# Nanobody mutations against a Bacteroidota response regulatory domain

The target is a response regulatory domain-containing protein from unclassified Bacteroidota.

Target sequence: MDSMINIVLIDQHTTYRESLKTVLEQIDGFHVVQDSSDGNWANAIADIPIHLMIIDGSMGKEECTRMIKHAITKWKSIKTLILAMYREELEYDYGKAEVMLKSSVKREFEEKIKKMMTAQKDCLSH

Starting nanobody, numbered sequentially rather than by an antibody scheme: QVQLVESGGGLVQAGGSLRLSCAASGITSDILLMAWYRQDPGKQRALVARIFGLGFTIYDDSVKGRFTISRDNAKNTVHLQMNSLKPEDTAVYYCNALFAGSPDDYWGQGTQVTVSS

This is the structural model for those sequences.
């Protein structure tokens, strides 16, 4: 598992979720351990270290916050990225979670993930 | 109302090229996905290529290295550059799009591509 980034992907839209899983799996060192249409996934994978959780913001601020809180209790160093449907959602306060538009360009997505995972890698070393 | 209009289909000899275009109009929200599907007689539509609003692309294995999907955001247009065409590429090609906040995908009416030996 050295340098492997385990990802949980949560998105209600089946076509989008499956497509994003496919793309993430093409990135060296990335593995989507679980993809789900809702927040009832965590109990099935409790024994696996999870490093990144990607959540569809359209699930609502309250539900996204609940999932972030739950994930942190199980994986203290987990990083979270919210994919926002609309620009006004970028102003929502999700604490330490990162937020970006679902419609952002590839370079912005890659830069965001690189920054987040560099911090995760450092954290795991300590 | 969102409408997708395909163009660029036609008849071409094997080894040739075609460029399909899909223009989206009536757009009121961000594009999340745009894609090209193909349909063979008696079969369901199958994904050929998809491009995300995030800019990532997905290709069916049979077209990798030959086809390129691209997006022109200024014109809300997606293109499929089809090179090294084979008779097996003959099909009706459909544009598909998913927009932010939309419960369902939108589909074009299709454009015929015919590749002769």
């Amino acid at each position: 598992m050295d340098s492997m980034i385990n990802i949980v992907l949560i998105d209600q839209h089946t076509t989008y979720r499956e497509s994003l899983k496919t793309v993430l799996e093409q990135i060296d060192g990335f593995h989507v351990v679980q993809d789900s249409s809702d927040g009832n996934w965590a109990n099935a994978i409790a024994d696996i270290p999870i490093h990144l959780m990607i959540i569809d913001g359209s699930m609502g601020k309250e539900e996204c916050t609940r999932m972030i809180k739950h994930a942190i209790t199980k994986w203290k160093s987990i990083k979270t990225l919210i994919l926002a449907m609309y620009r006004e959602e970028l102003e929502y306060d999700y604490g330490k979670a990162e937020v970006m538009l679902k419609s952002s360009v590839k370079r912005e997505f890659e830069e965001k993930i690189k920054k987040m995972m560099t911090a995760q890698k450092d954290c795991l070393s300590h | 109302q969102v409408q997708l209009v395909e163009s660029g289909g036609g008849l071409v000899q094997a080894g040739g090229s075609l460029r399909l275009s899909c223009a989206a109009s009536g757009i009121t929200s961000d594009i999340l996905l745009m894609a090209w599907y193909r349909q063979d007689p008696g079969k369901q539509r199958a994904l050929v290529a998809r491009i995300f609003g995030l800019g990532f692309t997905i290709y069916d294995d049979s077209v990798k290295g030959r086809f390129t999907i691209s997006r022109d955001n200024a014109k809300n247009t997606v293109h499929l550059q089809m090179n090294s065409l084979k008779p097996e590429d003959t099909a009706v090609y459909y544009c598909n799009a998913l927009f932010a906040g939309s419960p369902d995908d939108y589909w074009g009416q299709g454009t015929q591509v015919t590749v002769s030996s």

All structures here are computer models, and every effect on binding is predicted from them, not measured.

## Round 1: F52L, L54N, F56Y

In the binder's CDR2, F52 lies against target Y16, S19, L20 and V23. L54 touches target S104 and F109 and makes backbone hydrogen bonds to S104 and K106, while F56 meets target V23, K106 and F109. What happens with leucine, asparagine and tyrosine in their places?

Result: The variant scores below the starting design, which remains the template. Y56 adds a hydrogen bond to target E110, but L52 loses V23 and N54 keeps only the K106 bond. The lost nonpolar packing probably outweighs the gain.

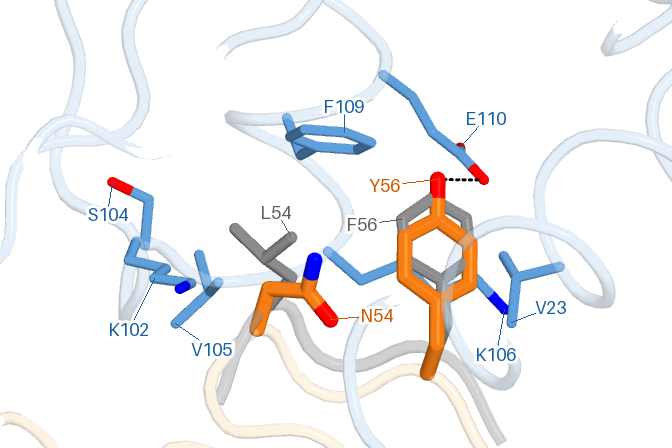
L54N and F56Y near target V23, K106, F109 and E110, with old side chains gray, new ones orange and target residues blue. Dashes in these pictures mark polar contacts in a single prediction; the description keeps to bonds found in a majority of the models.

## Round 2: I31E, L54R, F56M

I31, in CDR1, only grazes target S103, while L54 and F56 share target F109. How do two charges and a flexible methionine fare?

Result: The combination is predicted to be strongly deleterious and is dropped. No reliable pose emerges, so contacts cannot explain the loss, though arginine may suit the nonpolar F109 poorly.

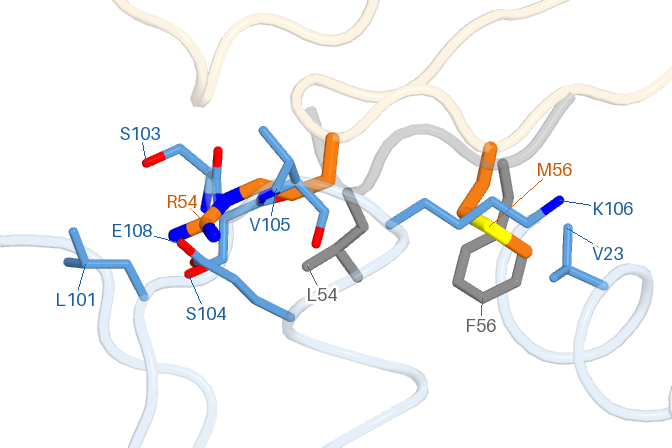
F56M and L54R, laid onto the template's pose, near target V23, S104 and K106.

## Round 3: R50Y, I58V

In CDR2, R50 hydrogen-bonds to target S19, and I58 rests on target S19, T22 and V23. Will this helix accept an aromatic ring and a shorter branch?

Result: The pair scores far below the template and is discarded. The model finds no dependable pose, and the two effects cannot be separated.

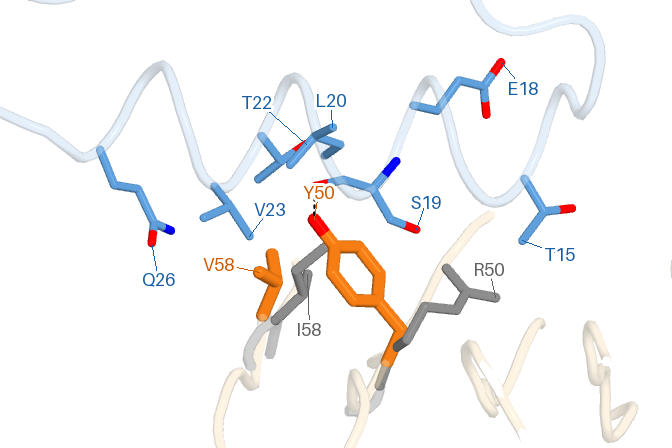
I58V and R50Y near target S19, T22 and V23.

## Round 4: R50T

Can threonine, also a hydrogen-bond donor, stand in for R50 opposite target S19?

Result: This mutation is predicted to be deleterious, so R50 stays. The pose is again uncertain, but neither threonine nor tyrosine reproduces arginine's long, charged side chain, which may be what matters.

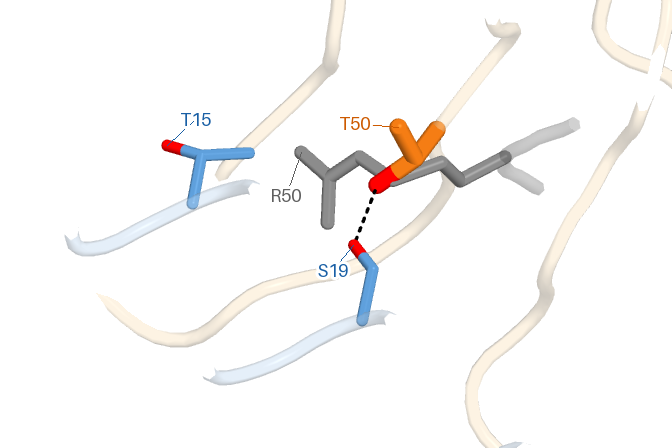
R50T near target T15 and S19.

## Round 5: L54F, L98W

L54 sits against target S104 and F109, and L98, in CDR3, touches only target H13. What do aromatic rings do at these sites?

Result: The pair is predicted to be beneficial and becomes the template. F54 keeps leucine's contacts and adds target L83, M100 and K102, while W98 extends to target Y16 and M85. Binder L32 loses Y16, but both rings appear to cover surface that leucine cannot reach.

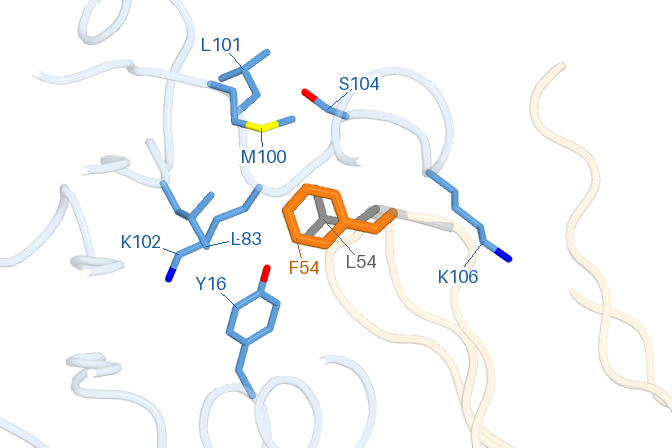
L54F near target L83, M100, K102 and S104.

## Round 6: L32I, F52H

L32, in CDR1, now touches target M85, K102 and S103, and F52 spans target Y16, S19, L20 and V23. What follows from a leucine isomer and a polar ring?

Result: The variant scores far below the template and is set aside. I32 trades M85 for Y16, H52 loses V23, and F54 slips off target L83. Histidine may be too small and polar for this largely hydrophobic helix face.

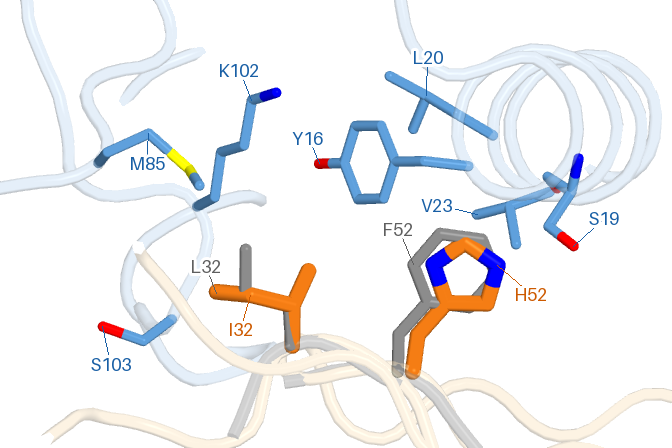
F52H and L32I near target Y16, L20, V23 and M85.

## Round 7: D30P, W98F, G101S

D30, in CDR1, hydrogen-bonds to target S103. In CDR3, W98 covers target H13, Y16 and M85, and G101 brushes target M85 and Y86. How do proline, phenylalanine and serine compare?

Result: Together they are predicted to be strongly deleterious, and the template stands. P30 loses the hydrogen bond, F98 retains only H13, and S101 merely skims Y86. Either of the first two changes could contribute.

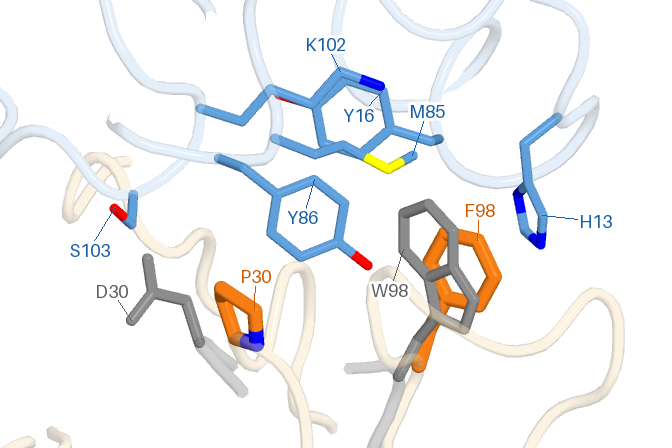
W98F and D30P near target H13, Y16, M85 and S103.

## Round 8: W98M

Can a flexible methionine do the work of W98 on target H13, Y16 and M85?

Result: Methionine scores below tryptophan, so W98 is kept. M98 holds H13 and Y16 but loses M85, suggesting that the broad indole ring is needed to span the site.

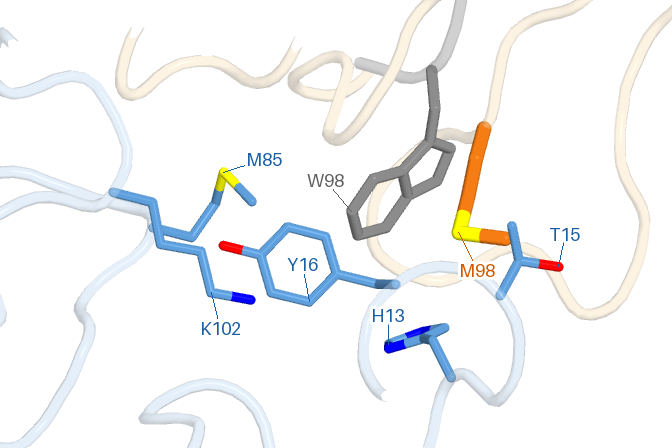
W98M near target H13, Y16 and M85.

## Round 9: F54T

F54 contacts target L83, M100, K102, S104 and F109, with backbone bonds to S104 and K106. What does a small polar side chain do here?

Result: The prediction is deleterious, and F54 remains. T54 keeps the K106 bond but lies along target S103, S104 and V105, away from L83, M100 and F109. Threonine is probably too short to reach those hydrophobic partners.

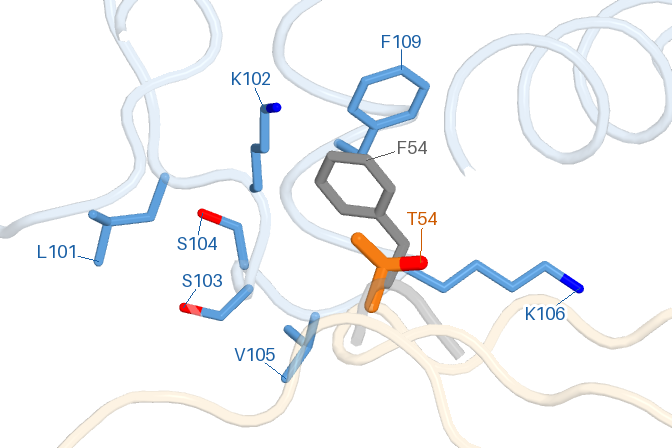
F54T near target S103, S104, V105 and F109.

## Round 10: F52L, G53S, W98L

F52 covers target Y16, S19, L20 and V23, and W98 covers target H13, Y16 and M85. G53, in CDR2, barely meets the target's K102–V105 loop. What if both rings become leucine and glycine gains a hydroxyl?

Result: This set scores below the template and is not kept. S53 hydrogen-bonds to the K102 backbone, but L52 loses V23 and L98 holds only H13. Lost packing may mask any value in the new bond.

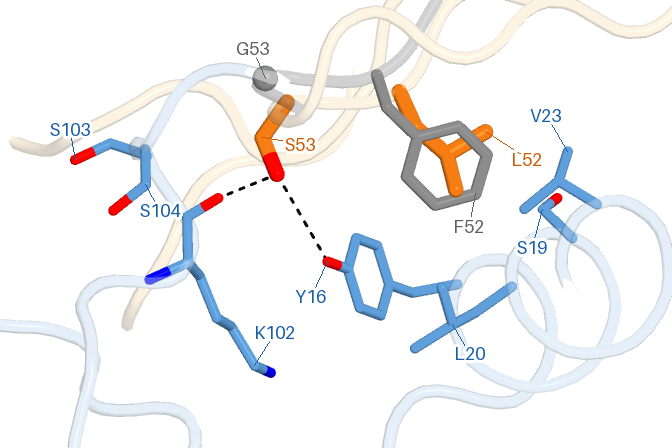
F52L and G53S near target Y16, V23 and K102.

## Round 11: D105E

Binder D105, in CDR3, only just reaches target H13. Does one more methylene group matter?

Result: Glutamate is predicted to be beneficial and joins the template. E105 rests against target H13 and T15 and hydrogen-bonds to T15, while W98 gains a hydrogen bond to H13. The charge is unchanged, so reach is the likely reason.

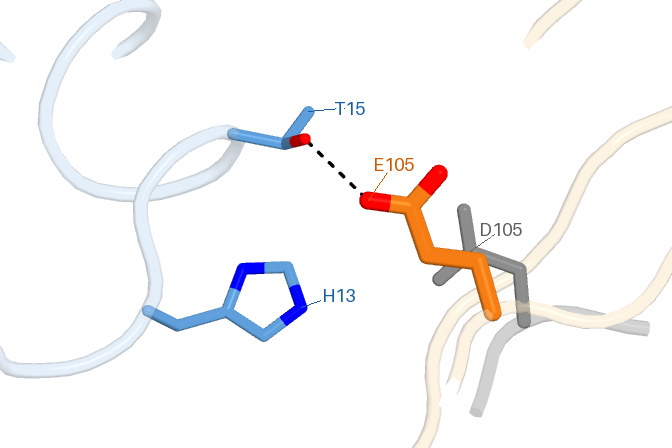
D105E near target H13 and T15.

## Round 12: F54D, E105D

F54 lies among target L83, M100 and F109, and E105 bonds to target T15. How does aspartate fare at both positions?

Result: The variant falls far below the template and is dropped. No trustworthy pose is found. It reverses the previous gain and probably adds the cost of placing a charge among nonpolar residues.

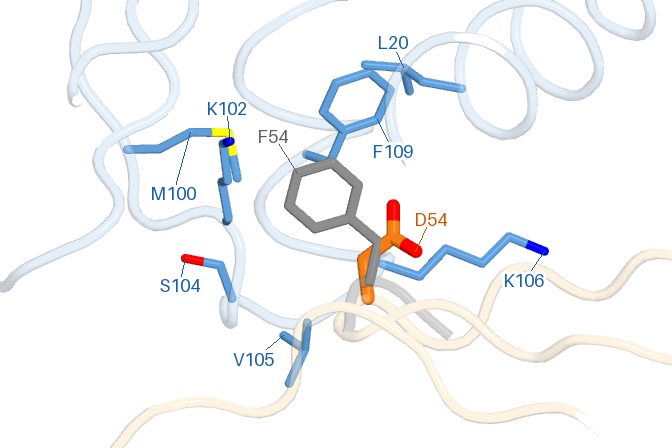
F54D, laid onto the template's pose, near target M100, K106 and F109.

## Round 13: L32M, F52M, A100G

L32 touches target M85, K102 and S103, F52 covers the helix from target Y16 to V23, and A100, in CDR3, leans on target M85. What does greater flexibility bring?

Result: The combination is predicted to be deleterious, leaving the template unchanged. M52 keeps phenylalanine's partners, but M32 loses S103, G100 scarcely reaches M85, and W98 loses M85. Thinner packing around M85 may be responsible.

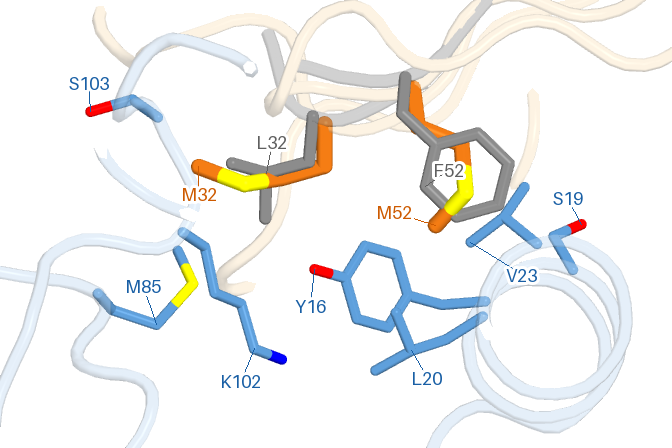
F52M and L32M near target Y16, V23, M85 and K102.

## Round 14: F52Y, G53K, I58L

F52 and I58 share target S19 and V23, and G53 skirts target K102, S103 and S104. Is there room for tyrosine, lysine and leucine?

Result: The variant scores far below the template and is discarded. Without a credible pose the cause is unclear, though lysine might crowd the loop or repel target K102.

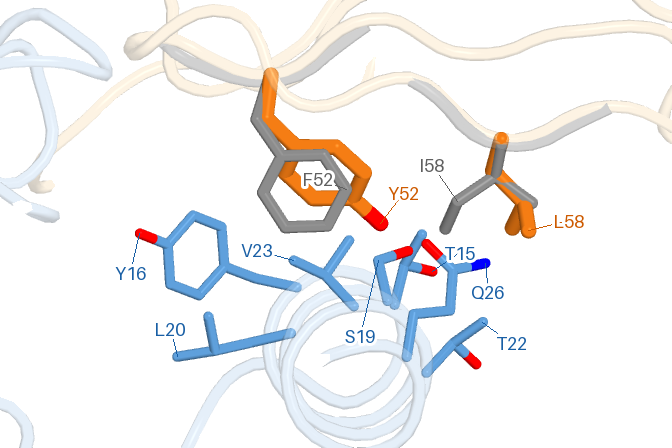
F52Y and I58L, laid onto the template's pose, near target S19, L20, T22 and V23.

## Round 15: L32I, G53S, F56L

L32 meets target M85, K102 and S103, G53 lightly touches the target's K102–S104 stretch, and F56 lies on target V23, K106 and F109. How do isoleucine, serine and leucine work together?

Result: The set is predicted to be strongly beneficial and becomes the template. S53 hydrogen-bonds to the backbone of K102, S103 and S104, and I32 trades S103 for Y16. L56 keeps V23 and F109, while the backbone of binder T57 bonds to target Q26. L33 loses target T15, and F54 loses its K106 bond.

A small hydroxyl plausibly suits the loop's exposed backbone, but no single mutation can take the credit. Both I32 and S53 appear earlier in losing combinations, alongside replacements of F52.

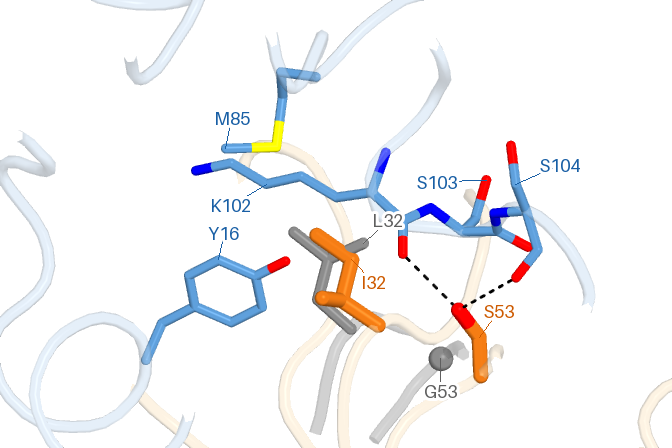
L32I and G53S near target Y16, M85, K102, S103 and S104.

## Round 16: L56F, W98L

L56 touches target V23 and F109, while W98 hydrogen-bonds to target H13 and covers H13, Y16 and M85. What if both return to their starting identities?

Result: The pair scores far below the template, so L56 and W98 stay. F56 adds target I27, and the backbone of binder P103 bonds to H13, but L98 loses M85 and its own H13 bond. This fits a preference for tryptophan, though F56 may share the blame.

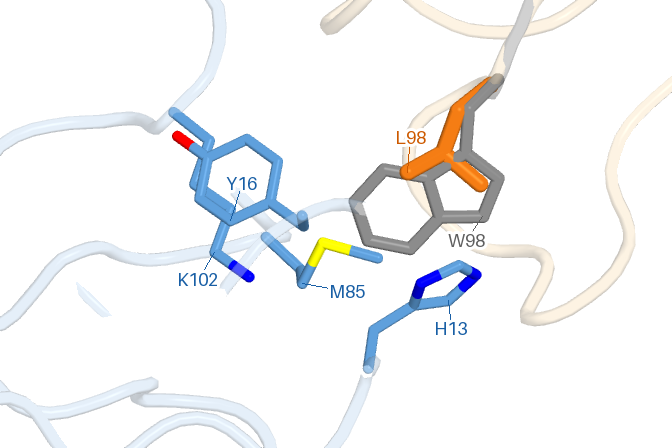
W98L near target H13, Y16 and M85.

## Round 17: F52L, F54T

F52 still spans target Y16, S19, L20 and V23. F54 now touches target F109 and makes a backbone bond to target S104. What happens when both side chains shrink?

Result: The change is predicted to be strongly deleterious and is not adopted. L52 keeps only S19, and T54 shifts to target V105 and K106. L56 loses F109 and S53 its S104 bond, suggesting that the rings help position their neighbours.

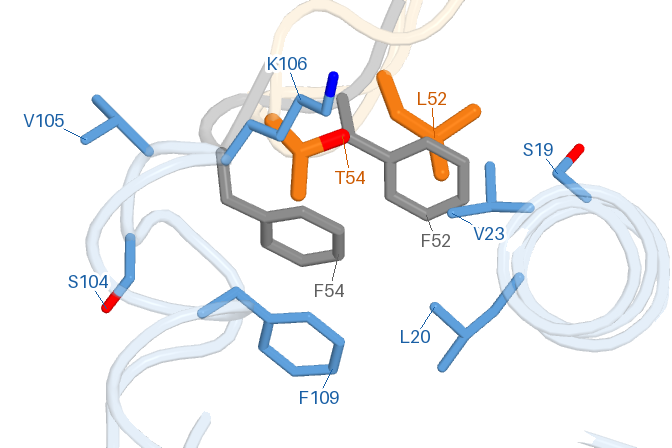
F54T and F52L near target S19, V105, K106 and F109.

## Round 18: W98N, G101R

W98 bridges target H13, Y16 and M85, and G101 grazes target M85 and Y86. How do asparagine and arginine perform?

Result: The variant scores far below the template, which is retained. R101 settles against Y86, but N98 hardly touches target H13 and T15. I32 also loses M85, and E105 its packing on T15. The new contact apparently cannot make up for these losses.

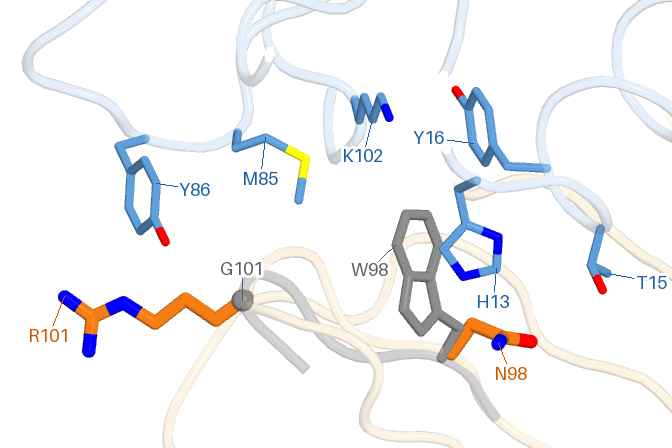
W98N and G101R near target H13, Y16, M85 and Y86.

## The final design

The best design, from round 15, carries L32I, G53S, L54F, F56L, L98W and D105E. It scores far above the start, and its interface is modelled with confidence.

Final sequence: QVQLVESGGGLVQAGGSLRLSCAASGITSDIILMAWYRQDPGKQRALVARIFSFGLTIYDDSVKGRFTISRDNAKNTVHLQMNSLKPEDTAVYYCNAWFAGSPDEYWGQGTQVTVSS

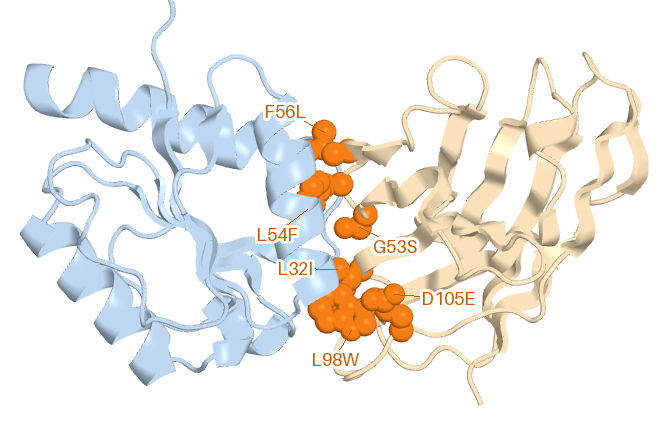
The whole final complex, with the target pale blue, the binder pale orange and side chains that differ from the start as orange spheres.

## What this target wants from a binder

The predictions favor hydrophobic cover for the target helix bearing Y16, L20 and V23 and for nearby F109, supplied by binder F52, F54, L56 and I58. They also favor tryptophan at binder position 98, spanning target H13, Y16 and M85, with I32 and A100 also against M85.

The favored polar groups are those with suitable reach: R50 to target S19, E105 to target T15, and D30 to target S103, with a salt bridge to target R87 in the final model. S53 fits against the target's K102–S104 backbone. Single mutations support R50, F54, W98 and E105, while the evidence for the rest comes from combinations and modelled contacts.

The predictions disfavor smaller residues at binder position 98, polar or charged ones at 54, and replacing R50. Every variant that replaces F52 also scores below its template, although none tests that change alone.